# A nanobody against rice acyl-CoA-binding domain-containing protein 2

Our target is acyl-CoA-binding domain-containing protein 2 from Oryza sativa subsp. japonica: MGLQEEFEEFAEKAKTLPDTISNEDKLLLYGLYKQATVGPVTTGRPGIFNLKDRYKWDAWKAVEGKSKEEAMADYITKVKQLLEEASASTS

The starting nanobody, numbered sequentially rather than by an antibody scheme, is: EVQLVESGGGLVQPGRSLTLSCAASGSSIINVFVGWYRQAPGKQRELVAAIIGGEIGYADSVKGRFTISRDNAKNSIYLQMNSLRPEDTALYYCARPMDRDRFPFYWGQGTQVTVSS

This is the structural model for those sequences.
Amino acid sequence: MGLQEEFEEFAEKAKTLPDTISNEDKLLLYGLYKQATVGPVTTGRPGIFNLKDRYKWDAWKAVEGKSKEEAMADYITKVKQLLEEASASTS
Amino acid sequence: EVQLVESGGGLVQPGRSLTLSCAASGSSIINVFVGWYRQAPGKQRELVAAIIGGEIGYADSVKGRFTISRDNAKNSIYLQMNSLRPEDTALYYCARPMDRDRFPFYWGQGTQVTVSS
């Protein structure tokens, strides 16, 4: 099992997460995903008129110090934790 | 509980000016996004001006005519509207996020601005 393959698996599984996960967790997953697939931020910070995009950019910026491999691993770990929490709520 | 109360709307002739006020209570608006939005009849609500900290932005349609400002002592946001046009006719609202990173907003009741000869 390779890291890239596991990352892709959990990115797909993340789509099944409930809408009730916190905005902080949604943004962390977004930032890690971008760092894992693109690397560090490549664009300037969105302006104040694009508040949703600005929140997303800030989440990506916050993890720019991670390697792609570190970001993949952290993403997988976080999705696993959220899936376990969601499963425990429904069991 | 956060409340936002808009005031200062009215009926004015084209080319005239109005100042809108948004008084906030229940929490500080310092370092919080606050936006002025407007909704004309039959149209979607649109952001026209916004402020967070020292950063300010405007919609292209109002740039150079509208000025947003904040008075920290009064916990209030203002919209100075100059060179008003009939197209500026709308119900004007101020809004802010319920928390720094959440998308649900607190909204005021709105103040009507009507620009007509």

Every structure and binding effect here is computed, and none is measured.

## The binder's loops and target residues Ile48 to Tyr55

We begin with A50V+E55Y, which is predicted to bind more weakly than the start, our first incumbent. Binder Ala50 sits against target Ile48 and Phe49, while binder Glu55 touches Ile48 and forms a salt bridge with target Arg54. The mutant has no reliable pose, so crowding and loss of the charge pair are only possible explanations.

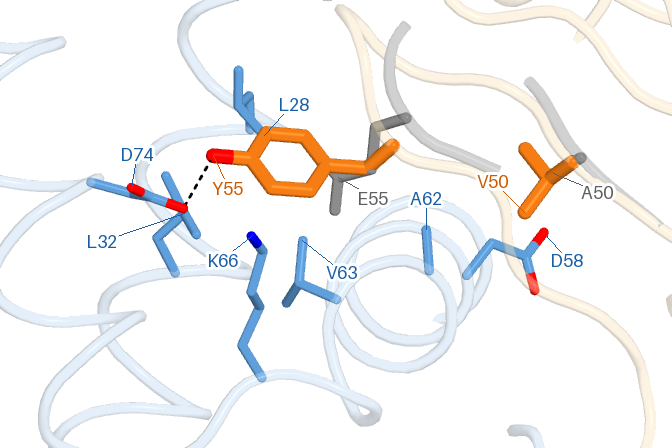
E55Y and A50V, with the old binder laid onto the new pose, old side chains gray, new ones orange, and target residues including Leu28, Asp58 and Lys66 blue. In every panel, a dashed line is a polar contact in that particular model; the description keeps to bonds found in a majority of the models.

With M98D+D99R+F103L, the modelled interaction gets weaker. Of these CDR3 residues, only Phe103 steadily contacts the target, at Lys52 and Tyr55. The new arrangement is uncertain, and we cannot separate the three effects.

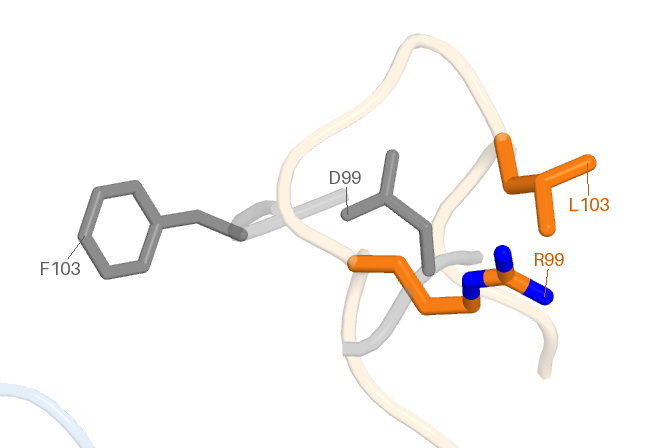
F103L and D99R, with the old binder overlaid on the new pose and no target residue close enough to draw.

I30R+I52L leaves predicted binding about the same. Binder position 30 makes no lasting contact either way, and Leu52 meets target Ile48 as isoleucine does. Elsewhere, binder Asp101 and Arg102 engage target Asn23 and Tyr55 respectively, while binder Ala50 loses Ile48. We keep the start.

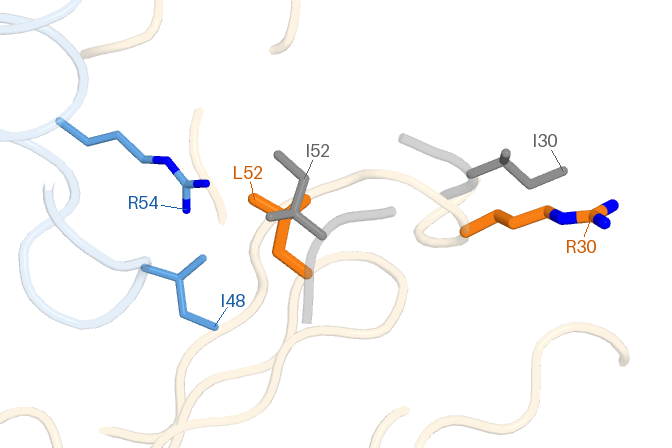
I52L and I30R with target Ile48 and Arg54.

I56K+D101K+R102L is expected to hurt. The original residues only graze the target: Ile56 at Ile48, Asp101 at Tyr55, and Arg102 at Asn23 and Tyr55. Such light contacts explain little, and the mutant cannot be placed with confidence.

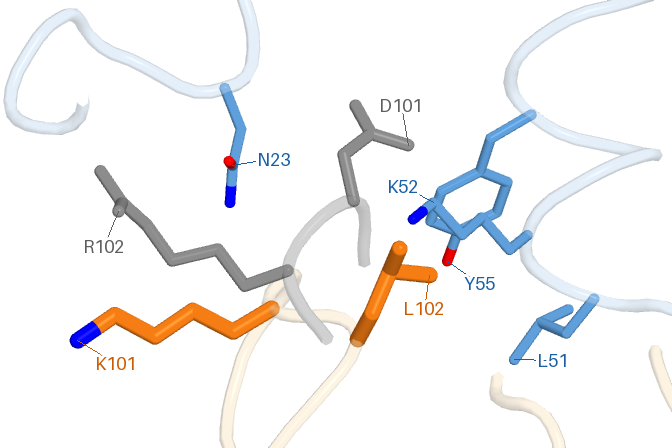
R102L and D101K with target Asn23, Leu51, Lys52 and Tyr55.

Next comes F33I+Y58W, predicted to bind more weakly. Binder Phe33, in CDR1, rests against target Ile48 and Leu51, and binder Tyr58 skims target Phe49. Losing a broad ring from that hydrophobic patch may matter, but we have no dependable pose to check.

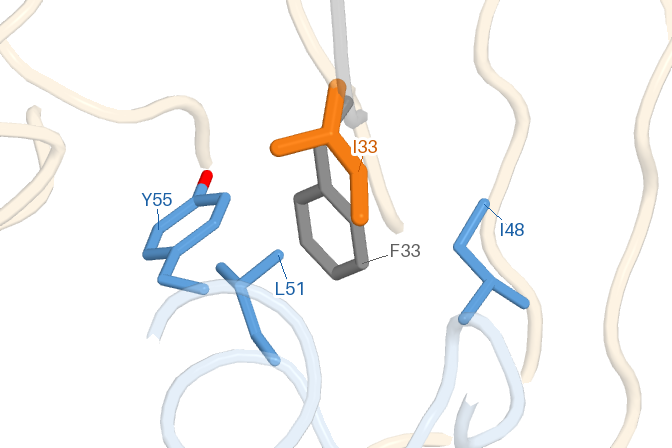
F33I with target Ile48, Leu51 and Tyr55.

A50F alone weakens the modelled interaction. Alanine's methyl group already reaches target Ile48 and Phe49, and with phenylalanine no convincing pose emerges. I infer that space is tight here, so even a hydrophobic side chain has to be small.

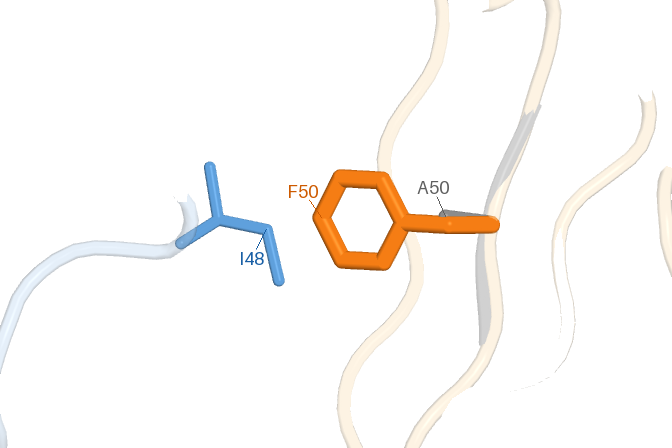
A50F with target Ile48, the old binder superimposed on the new pose.

Now take I52L+G57D+F103L, which is predicted to bind slightly more tightly and becomes the incumbent. Binder Leu52 keeps target Ile48, and binder Leu103 keeps target Lys52 and Tyr55. Where the binder's Gly57 hardly reaches target Ile48 and Phe49, Asp57 lies against both. That added surface may help, although no mutant tests it alone.

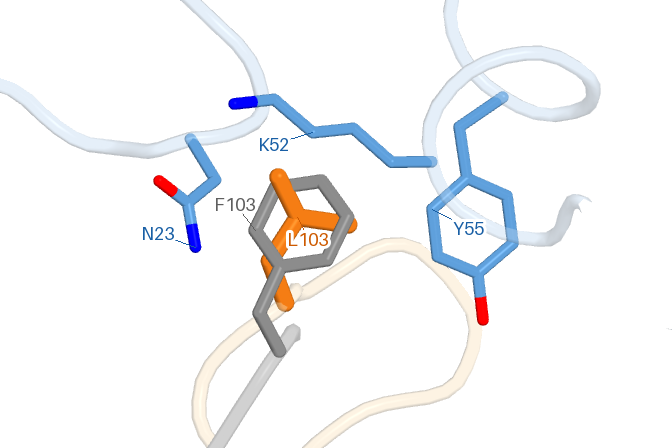
F103L with target Asn23, Lys52 and Tyr55.

## CDR3, the edge of CDR2 and the target's helices

The modelled interaction gets stronger with M98R+L103F, and we carry both replacements forward. Binder position 98 has no steady target partner before or after. The restored Phe103 meets target Lys52 and Tyr55, as leucine does, and binder Arg102 now settles against Tyr55 too. A flat ring may fit this surface better, though Arg98 could also contribute.

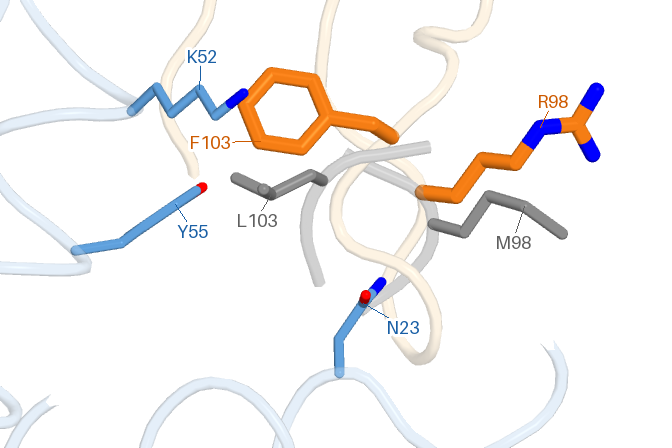
L103F and M98R with target Asn23, Lys52 and Tyr55.

E55K+I56F+Y58F is predicted to bind far more weakly. Binder Glu55 pairs with target Arg54, so lysine would turn an attraction into a repulsion. That is a plausible cause, but the pose is unresolved, and the light touches of binder Ile56 and Tyr58 on target Ile48 and Phe49 may change too.

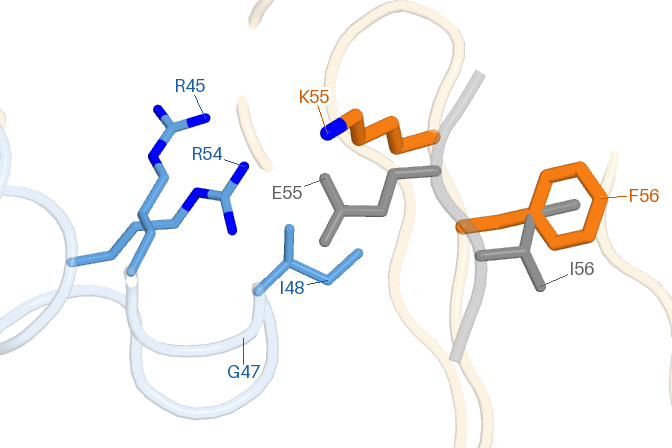
E55K and I56F with target Arg45, Gly47, Ile48 and Arg54.

G54E+R102P+F103Y probably weakens the modelled interaction, so the incumbent stays. Binder position 54 remains without a stable contact. Arg102 lies against target Leu27 and Tyr55, whereas proline meets Leu51, Lys52 and Tyr55. Binder Tyr103 adds a hydrogen bond to Lys52 but gives up Tyr55, and binder Phe105 loses Leu51. The new contacts may not repay the lost ones.

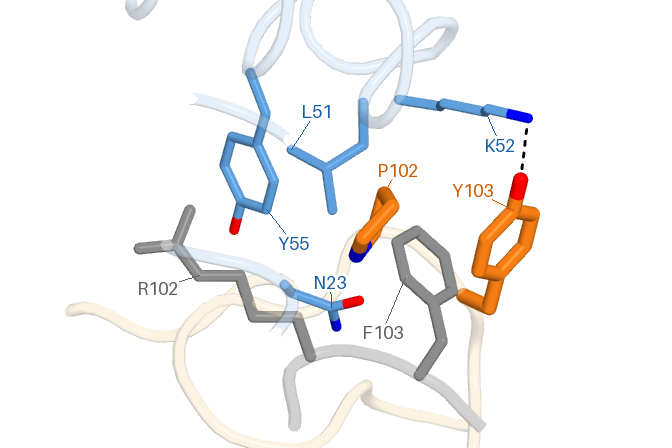
R102P and F103Y with target Asn23, Leu51, Lys52 and Tyr55, the old binder laid onto the new pose.

The single replacement P104K is expected to help, and it joins the incumbent. Neither proline nor lysine holds a steady target contact, so look at the binder residues around it. Asp101 gains a hydrogen bond to target Asn23, Phe103 extends to target Asn23 and Leu27, and Phe105 lets go of target Leu51. Proline restricts the backbone, and removing it may let CDR3 settle better against the helices.

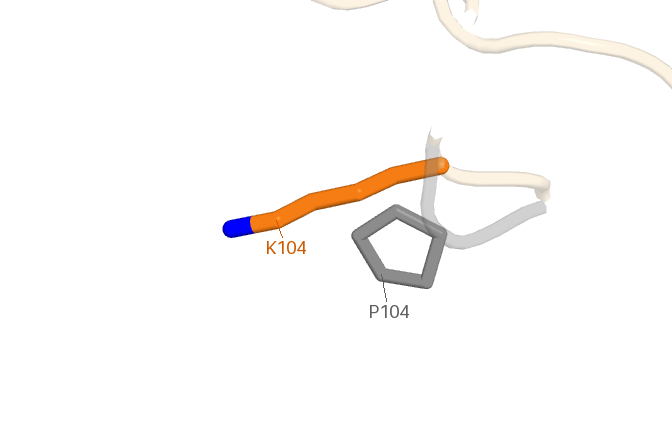
P104K, with no target residue near enough to be drawn.

On this background, G54E+R102P is predicted to bind more weakly. The incumbent's Arg102 now forms a salt bridge with target Glu24, and both touches target Tyr55 and makes a backbone hydrogen bond to it. Proline keeps only the packing. Binder Ala59, Asp101 and Phe105 gain packing on target Phe49, Asn23 and Leu51 respectively, apparently too little to compensate. Since position 54 still has no steady partner, I suspect the lost polar contacts.

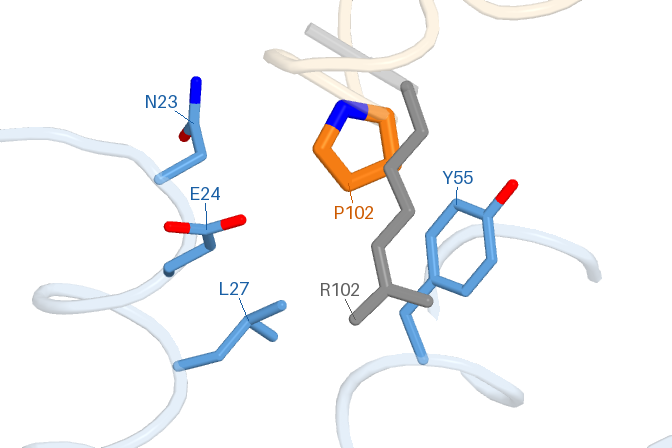
R102P with target Asn23, Glu24, Leu27 and Tyr55.

What about F103L by itself? The modelled interaction gets weaker. Leucine retains target Asn23, Lys52 and Tyr55 but misses Leu27, and binder Arg102 loses its backbone hydrogen bond to Tyr55. Binder Ala59, Asp101 and Phe105 pick up the same packing as in the previous mutant. The larger ring seems both to span this site and to support its neighbour.

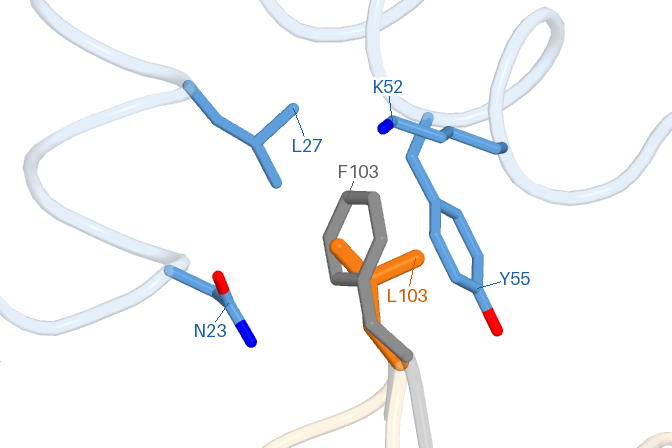
F103L with target Asn23, Leu27, Lys52 and Tyr55.

## Phe33, Phe103 and their hydrophobic partners

F33Y+F103D is expected to hurt. Binder Tyr33 preserves the contacts with target Ile48 and Leu51. Binder Asp103 touches and hydrogen-bonds to target Asn23 but abandons Leu27, Lys52 and Tyr55. Binder Arg102 also loses its backbone bond, while Phe105 regains target Leu51. A short, charged side chain is probably a poor substitute for the ring at 103.

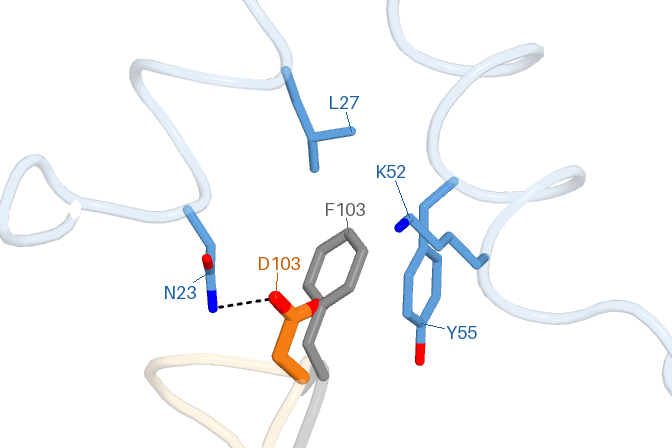
F103D with target Asn23, Leu27, Lys52 and Tyr55.

With F33G+Y58R+F103Q, the modelled interaction gets far weaker. The binder loses one ring from target Ile48 and Leu51, another from the site around target Tyr55, and a third that brushes target Phe49. No trustworthy pose remains, plausibly because so much nonpolar surface goes at once.

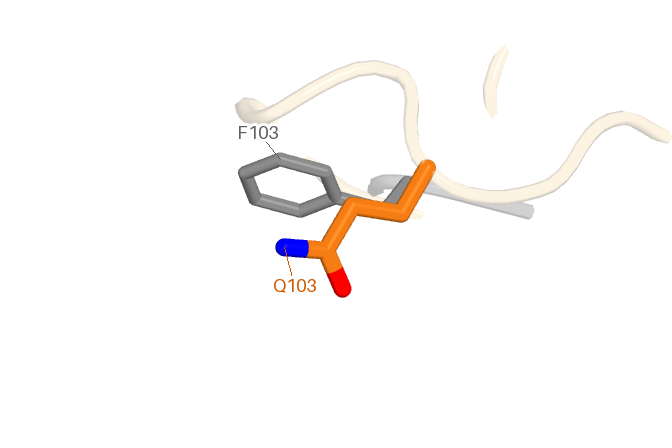
F103Q, with the old binder overlaid on the new pose and no target residue within drawing range.

F33Y+A50L is predicted to bind much more weakly. Both original binder residues press on target Ile48, with Phe33 also reaching Leu51 and Ala50 reaching Phe49. The mutant's placement is uncertain. Tyrosine keeps its contacts in F33Y+F103D, whereas every mutant enlarging Ala50 fares worse, so crowding by leucine is the likelier cause.

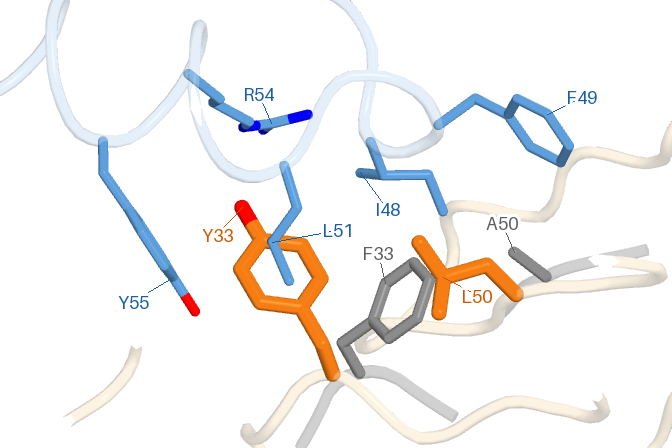
F33Y and A50L with target Ile48, Phe49, Leu51, Arg54 and Tyr55.

E55Y+P97I+F103Y is expected to hurt badly. It removes the binder's charge partner for target Arg54, replaces a proline that grazes target Leu51 and Tyr55, and adds a hydroxyl to the ring lying among target Asn23, Leu27, Lys52 and Tyr55. Any of these could contribute, and there is no reliable pose to guide us.

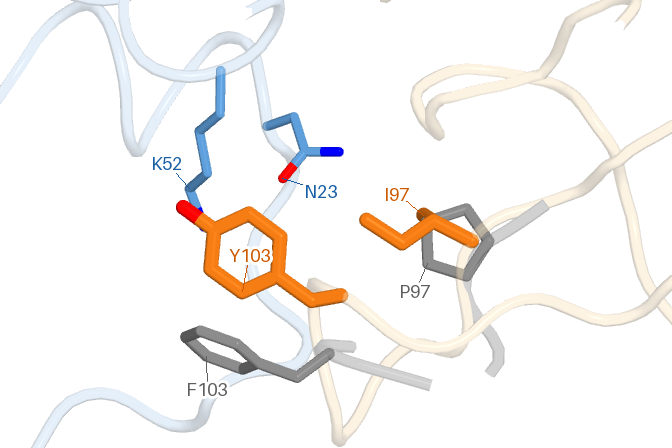
F103Y and P97I with target Asn23 and Lys52, the old binder superimposed on the new pose.

## The whole interface

The best design carries I52L+G57D+M98R+P104K. It is predicted to bind far more tightly than the start, with moderate confidence in the modelled interface.

Its sequence is: EVQLVESGGGLVQPGRSLTLSCAASGSSIINVFVGWYRQAPGKQRELVAAILGGEIDYADSVKGRFTISRDNAKNSIYLQMNSLRPEDTALYYCARPRDRDRFKFYWGQGTQVTVSS

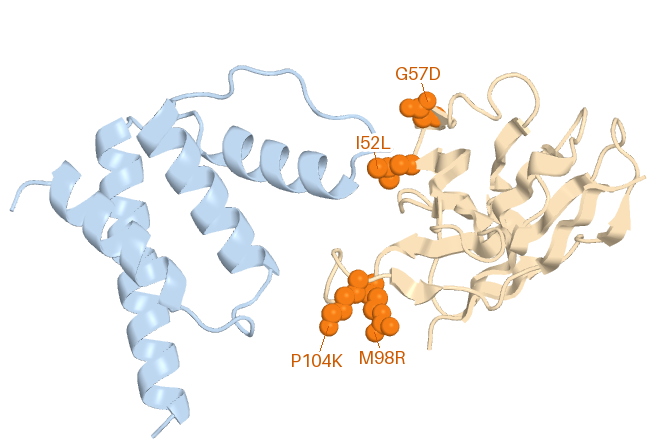
The whole final complex, with the target pale blue, the binder pale orange and side chains that differ from the start as orange spheres.

So what does this target want? Around its Ile48–Phe49 loop and nearby Leu51, the predictions favor hydrophobic packing from binder Phe33, framework Leu47, leucine or isoleucine at 52, and a small alanine at 50. Binder Asp57 adds contact with that loop, and Glu55 supplies a negative charge for target Arg54.

On the helices, they favor binder Phe103 spanning target Asn23, Leu27, Lys52 and Tyr55. Beside it, binder Asp101 hydrogen-bonds to Asn23, and Arg102 pairs with target Glu24 while holding Tyr55. Lysine is preferred to proline at binder position 104, apparently through its effect on these neighbours.

The predictions argue against bulk at binder position 50 and against smaller or more polar side chains at 103. Less directly, since the evidence comes from combined replacements, they also discourage removing the ring at 33 or the charges at 55 and 102.